Nanobody substitutions against an MGMT family protein

The target is an MGMT family protein from the TACK group.

Target sequence: MPLLVYQIKEGKIRRAKIEDYIEIVSAILQLIPEGRVSSYGSIAKALNVNPKLIGKIMKLNKHPIVYPCHRIIKSDGKIGGYSGPGGQKFKKMLLEFEGVKILKNDRVDLESFIDINDLCR

Starting nanobody, numbered sequentially along the chain: QVQLVESGGGLVQAGGSLRLSCAASGSILSAYAMGWYRQAPGKQREVVATSFLSGSTHYADSVKGRFTISRDNDKNTVDLQMNNLKPEDTADYYCRALYVYSDGSFDSYWGQGTQVTVSS

Backbone model:
Amino acid sequence: MPLLVYQIKEGKIRRAKIEDYIEIVSAILQLIPEGRVSSYGSIAKALNVNPKLIGKIMKLNKHPIVYPCHRIIKSDGKIGGYSGPGGQKFKKMLLEFEGVKILKNDRVDLESFIDINDLCR
Amino acid sequence: QVQLVESGGGLVQAGGSLRLSCAASGSILSAYAMGWYRQAPGKQREVVATSFLSGSTHYADSVKGRFTISRDNDKNTVDLQMNNLKPEDTADYYCRALYVYSDGSFDSYWGQGTQVTVSS
Repeated sequence: MPLLVYQIKEGKIRRAKIEDYIEIVSAILQLIPEGRVSSYGSIAKALNVNPKLIGKIMKLNKHPIVYPCHRIIKSDGKIGGYSGPGGQKFKKMLLEFEGVKILKNDRVDLESFIDINDLCR
Repeated sequence: QVQLVESGGGLVQAGGSLRLSCAASGSILSAYAMGWYRQAPGKQREVVATSFLSGSTHYADSVKGRFTISRDNDKNTVDLQMNNLKPEDTADYYCRALYVYSDGSFDSYWGQGTQVTVSS
């Protein structure tokens, strides 16, 4: 079931648009503290959407320092890409400074992982 | 060109204290992040503590409560106060600085390292 939005002024329910998903994902990103990461799959599961939509939203992030999309990794534990300046190299460096352990093959140690569903409780 | 110079390493007895200092020169900009890494023989280099320009800090679990990072943005220095030292803290300690520029580019610099040896 797609995300539904209640329009208070109109008193109606509508399907969420990309802008609504951007707002929700941006809020979720701010819940992930320094030194922790989550995954595209975790966010997608929390919102009941395809992980590809989450990846698309990350590419639209115009304020990557404020909305820390570098803290989102692939479900297999690999760092993944970064659409902000500096690419994956910058993402990896920033995660290291934040205390995230990066193992061989650019995999993040599970010790750093947070499931978004645990934050939404 | 930024240069990082570490000082304060040495030999200390277990339970003792050391204060490491790192000074950055060659840029008028404040670093986005400055921190300390360490590498013991045969081990992977690991972050020990980081101080961000925002004022937030991060510590490795193994040093929480024993080490304190502090930063002086005016002097472009970062210090690591190490208390209650243990033999497992023995390592080469490296200062690292991350500069982020308005065009979105970045530079990262390492110091040459300072040796800390903790004897039992």

All structures and binding outcomes here are computational predictions, not measurements, and may be mistaken.

Ala33Gly + Gly35Tyr + Phe52Met ranks worse than the starting nanobody. In the starting model, binder Ala33 rests on target Phe97, Gly35 grazes the same ring, and Phe52 lies against target Glu34, Phe97 and Glu98. The variant has no reliable pose, so its contacts are unknown, but all the substitutions reshape the surface around Phe97 and may spoil its fit.

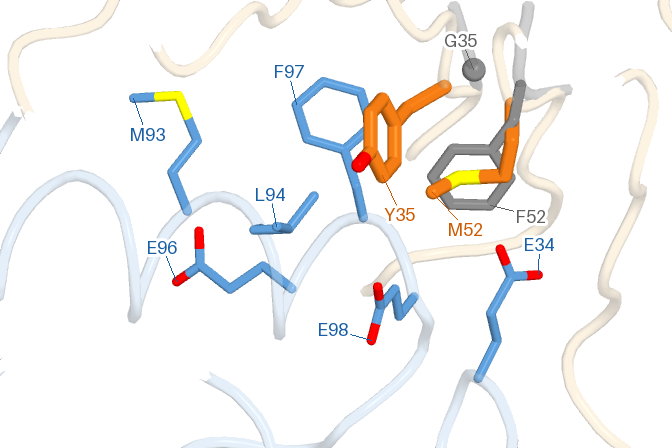
Phe52Met and Gly35Tyr overlaid on the earlier pose near target Glu34, Phe97 and Glu98, with old side chains gray, new ones orange and target residues blue. Only one of the repeated predictions is pictured each time, with dashes for its possible hydrogen bonds; only those that persist from model to model count as bonds in the text.

Ser105Asn + Phe106Pro is a predicted gain and becomes the current lead. In CDR3, Phe106 lies across target Gly86, Lys89, Phe90 and Met93, whereas proline keeps only Gly86 and Phe90. Position 105 makes no lasting contact either way. The smaller footprint does not explain the gain, though proline may stiffen the loop in a useful shape.

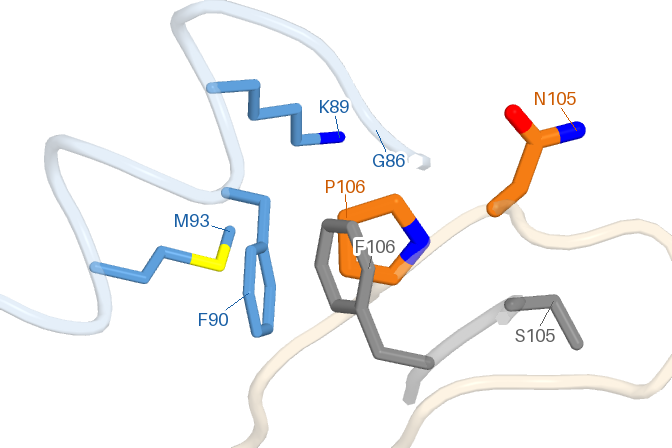
Phe106Pro and Ser105Asn with target Gly86, Lys89, Phe90 and Met93.

Gly35Asp + Thr50Trp + Phe52Arg is strongly disfavored by the calculation. In the current lead, Thr50 hydrogen-bonds to the backbone of target Phe97, Phe52 covers target Leu94 and Phe97, and Gly35 sits at that ring's edge. The variant cannot be placed with confidence. Losing the hydroxyl and bringing bulk and charges to a nonpolar patch are plausible causes.

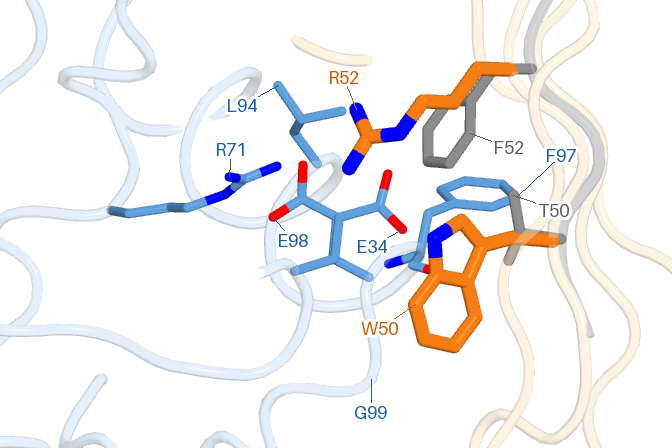
Phe52Arg and Thr50Trp overlaid on the earlier pose near target Leu94, Phe97 and Glu98.

His58Lys + Arg96Lys + Ser108Thr is a large predicted loss. Binder His58 hydrogen-bonds to the backbone of target Glu98, Arg96 forms a salt bridge with target Glu96 while leaning on Phe97, and Ser108 touches target Met93. No dependable pose remains. Lysine keeps arginine's charge but lacks its flat, branched tip, so shape may matter here.

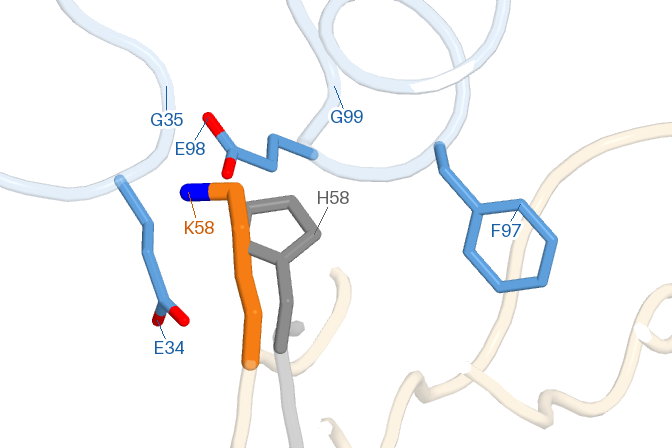
His58Lys with target Glu34, Phe97, Glu98 and Gly99.

Pro106Phe + Ser108Asp ranks worse than the current lead. It restores the original ring where proline meets target Gly86 and Phe90, and puts a charge where serine meets target Met93. The resulting pose is uncertain. The outcome fits a preference for proline, but the substitutions cannot be judged separately.

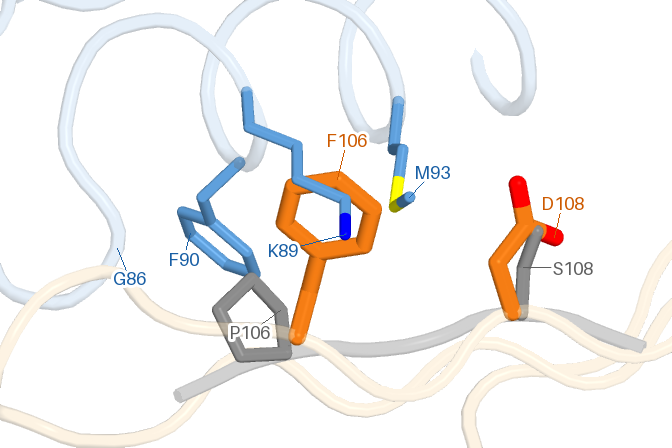
Pro106Phe and Ser108Asp overlaid on the earlier pose near target Gly86, Phe90 and Met93.

Arg96Tyr + Leu98Glu + Ser108Gly is predicted to be very harmful. Binder Leu98 nestles among target Phe90, Met93 and Phe97, where a glutamate would probably be costly to bury. Tyrosine cannot reproduce the salt bridge from Arg96, and glycine has no side chain to offer target Met93. These are inferences, since no convincing complex emerges.

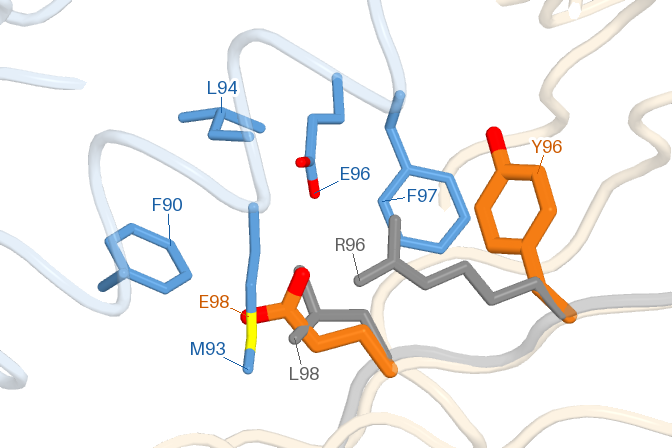
Leu98Glu and Arg96Tyr overlaid on the earlier pose near target Phe90, Met93, Glu96 and Phe97.

Ser54Val + Tyr99Trp + Val100Leu is favored by the calculation and is carried forward. Leu100 keeps valine's contact with target Phe90 and also reaches target Pro85. In CDR2, Val54 brushes target Ile65, whereas serine had no regular partner. Neither aromatic residue at 99 steadily engages the target. Extra nonpolar contact at the margins may account for the gain.

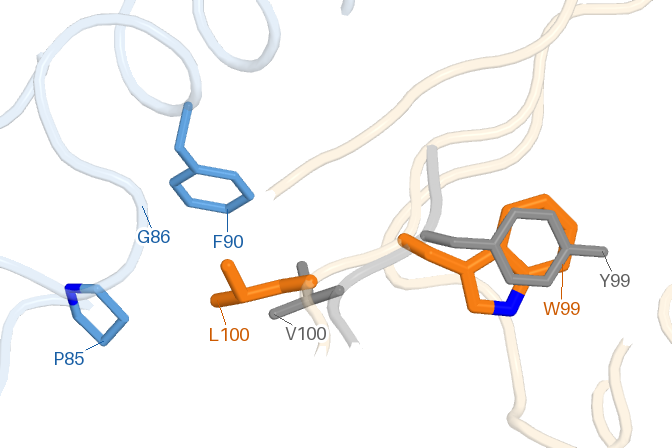
Val100Leu and Tyr99Trp with target Pro85, Gly86 and Phe90.

Ser56Tyr + Arg96Glu + Pro106Phe ranks far worse, with no trustworthy pose. In the current lead, Ser56 only skims target Glu34, while Pro106 sits against target Gly86, Lys89 and Phe90, its backbone hydrogen-bonded to Lys89. Both become much bulkier. Reversing the charge of binder Arg96 could also turn its attraction to target Glu96 into repulsion.

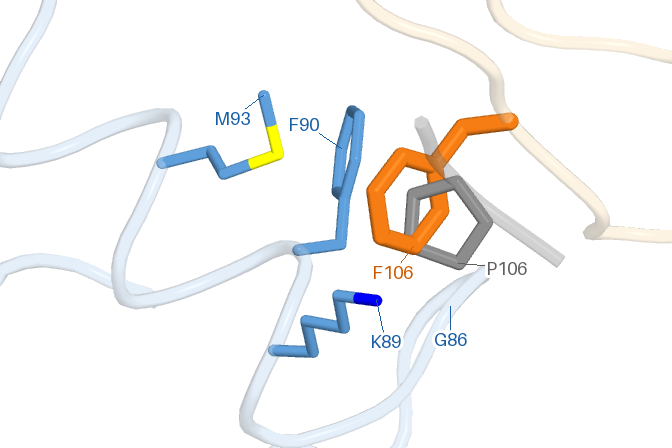
Pro106Phe with target Gly86, Lys89, Phe90 and Met93.

Ser56Val + His58Asn + Ser108Asp is a large predicted gain and becomes the current lead. Val56 settles against target Ile65 and Val66, nonpolar partners that suit its branched side chain. Asn58 hydrogen-bonds to target Glu34, replacing histidine's bond to the Glu98 backbone. Asp108 contacts target Met93 as serine did, so aspartate is tolerated here despite the earlier loss alongside Pro106Phe.

The wider interface shifts too. Binder Tyr32 meets target Ile65, framework Tyr37 bonds to the target Phe97 backbone, and Thr50 leaves that backbone to bond with Glu34. Binder Arg96 loses its salt bridge and Leu100 leaves target Phe90. The gain may reflect this whole rearrangement.

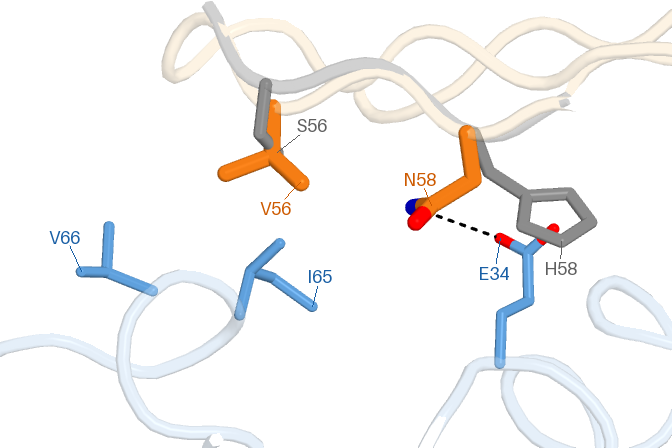
His58Asn and Ser56Val with target Glu34, Ile65 and Val66, with the old binder overlaid on the new pose.

Thr50Ile + Asn58Val + Asp108Ser is strongly disfavored. Thr50 and Asn58 both hydrogen-bond to target Glu34, which their nonpolar replacements cannot do. Val58 still lies against Glu34, Ile50 contacts target Phe97 and Glu98, and Ser108 only grazes Met93. Binder Phe52 loses Phe97, while Val47 picks up target Glu98 and Leu100 regains Phe90. The added packing apparently cannot make up for depriving the Glu34 carboxylate of its donors.

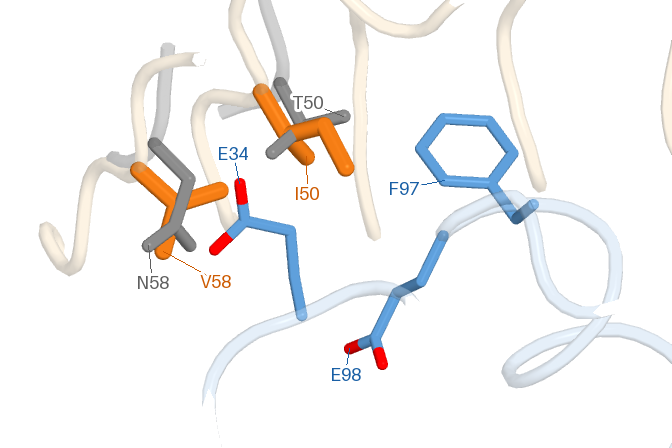
Thr50Ile and Asn58Val with target Glu34, Phe97 and Glu98.

For Asn58Ser + Leu98Ile + Gly104Val, the predicted loss is large and the pose unresolved. Leu98 now fits among target Phe90, Met93, Leu94 and Phe97, and isoleucine, branching nearer the backbone, may fit less well. Ser58 may be too short to reach target Glu34, while Val104 adds bulk where glycine just brushes target Gly86.

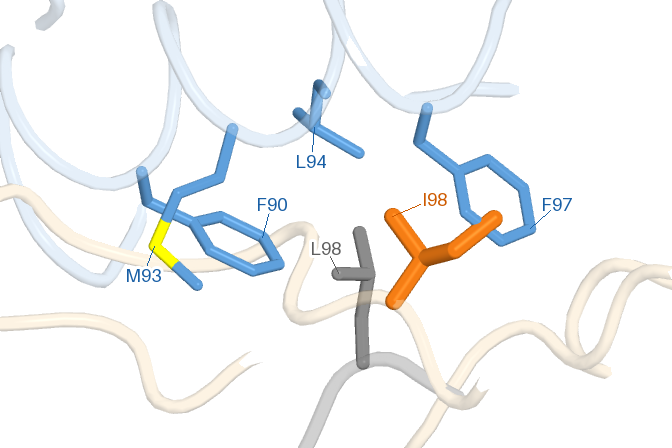
Leu98Ile overlaid on the earlier pose near target Phe90, Met93, Leu94 and Phe97.

Phe52Tyr + Thr57Ile + Tyr101Asp is predicted to be helpful and is kept. Tyr52 retains phenylalanine's contacts with target Ile65 and Phe97, adds Leu94 and hydrogen-bonds to Glu98. Binder Leu100 also returns to target Phe90. Positions 57 and 101 have no persistent contact before or after. A ring with a polar tip suits this mixed nonpolar and acidic site, making Tyr52 a likely, though unproven, contributor.

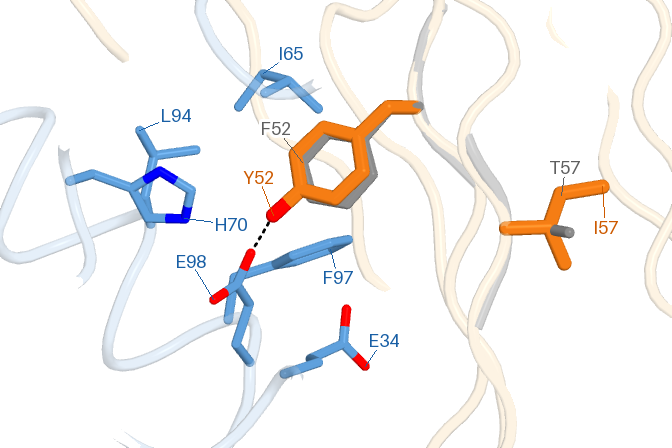
Phe52Tyr and Thr57Ile with target Ile65, Leu94, Phe97 and Glu98.

Gly104Gln + Asp107Val is predicted to be harmless but brings no gain, so the current lead stays. Gln104 skims target Pro85 as well as the Gly86 that glycine grazed, and Val107 brushes target Met93 as lightly as aspartate did. Both positions appear peripheral.

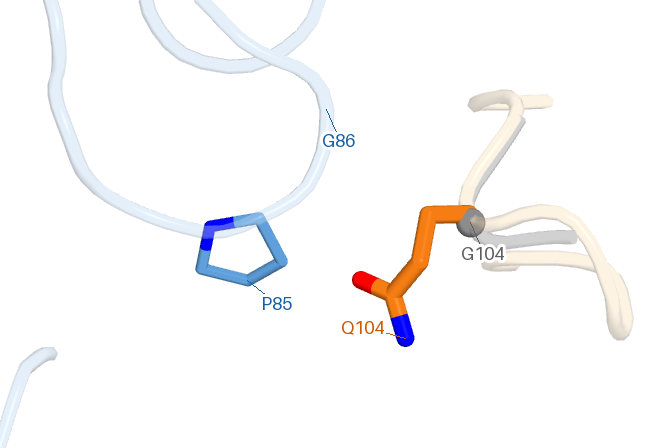
Gly104Gln with target Pro85 and Gly86.

Leu98Asn + Asp107Lys + Asp108Leu ranks far below the current lead, and the model finds no credible pose. Asparagine puts a polar amide where leucine fills the hydrophobic patch around target Phe90 and Phe97, a probable cost. The other substitutions remove negative charges beside target Met93, and their share is unknown.

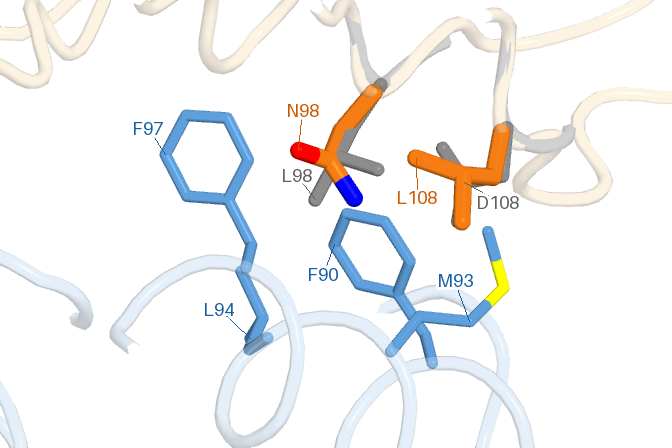
Leu98Asn and Asp108Leu overlaid on the earlier pose near target Phe90, Met93, Leu94 and Phe97.

With Arg96Asn + Leu98Ile + Pro106Glu, the design is heavily disfavored by the calculation. In the current lead, binder Arg96 bonds to the backbone of target Glu96 and lies on Phe97, a reach asparagine probably lacks. Isoleucine again changes the shape of the central leucine, and glutamate replaces the rigid proline against target Lys89, Phe90 and Met93. The pose is too uncertain to show which matters most.

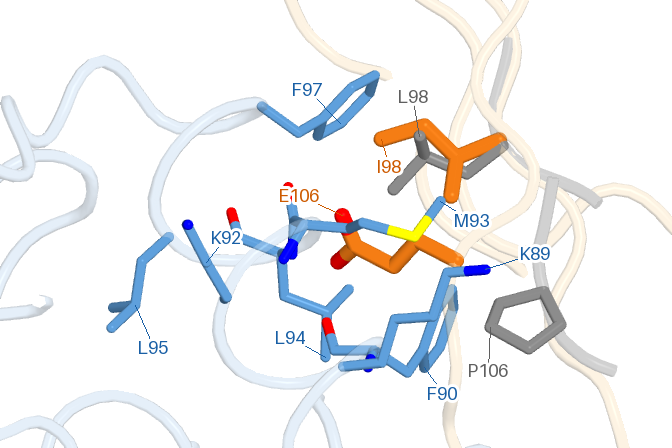
Pro106Glu and Leu98Ile overlaid on the earlier pose near target Lys89, Phe90, Met93 and Phe97.

The best design carries Phe52Tyr + Ser54Val + Ser56Val + Thr57Ile + His58Asn + Tyr99Trp + Val100Leu + Tyr101Asp + Ser105Asn + Phe106Pro + Ser108Asp. It ranks far better than the start, with a confidently modelled interface.

Final sequence: QVQLVESGGGLVQAGGSLRLSCAASGSILSAYAMGWYRQAPGKQREVVATSYLVGVINYADSVKGRFTISRDNDKNTVDLQMNNLKPEDTADYYCRALWLDSDGNPDDYWGQGTQVTVSS

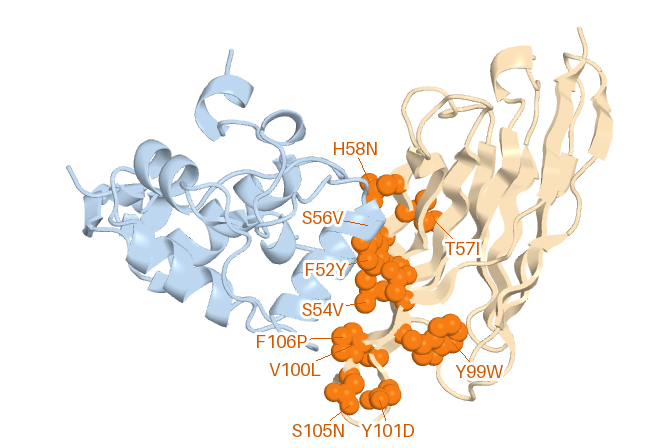
The final complex, with the target pale blue, the binder pale orange and side chains that differ from the start as orange spheres.

The predictions favor close nonpolar packing on target Phe90, Met93, Leu94 and Phe97. Binder Leu98 is central, with Tyr32, Ala33, Tyr37, Leu100 and Pro106 around it, while valines at 54 and 56 extend the contact to the target's Ile65 and Val66 loop. The polar surroundings suit hydrogen-bond donors: Thr50 and Asn58 for target Glu34, Tyr52 for Glu98, and Tyr37 and Arg96 for the target backbone at Phe97 and Glu96.

The calculation disfavors every design that replaces binder Arg96, Leu98 or Thr50, enlarges Gly35 or removes Pro106, although each also carries other substitutions. On that evidence, the changes to avoid are charge or crowding on the hydrophobic patch and loss of the donors to target Glu34. The peripheral binder positions 104 and 107 appear to allow more freedom.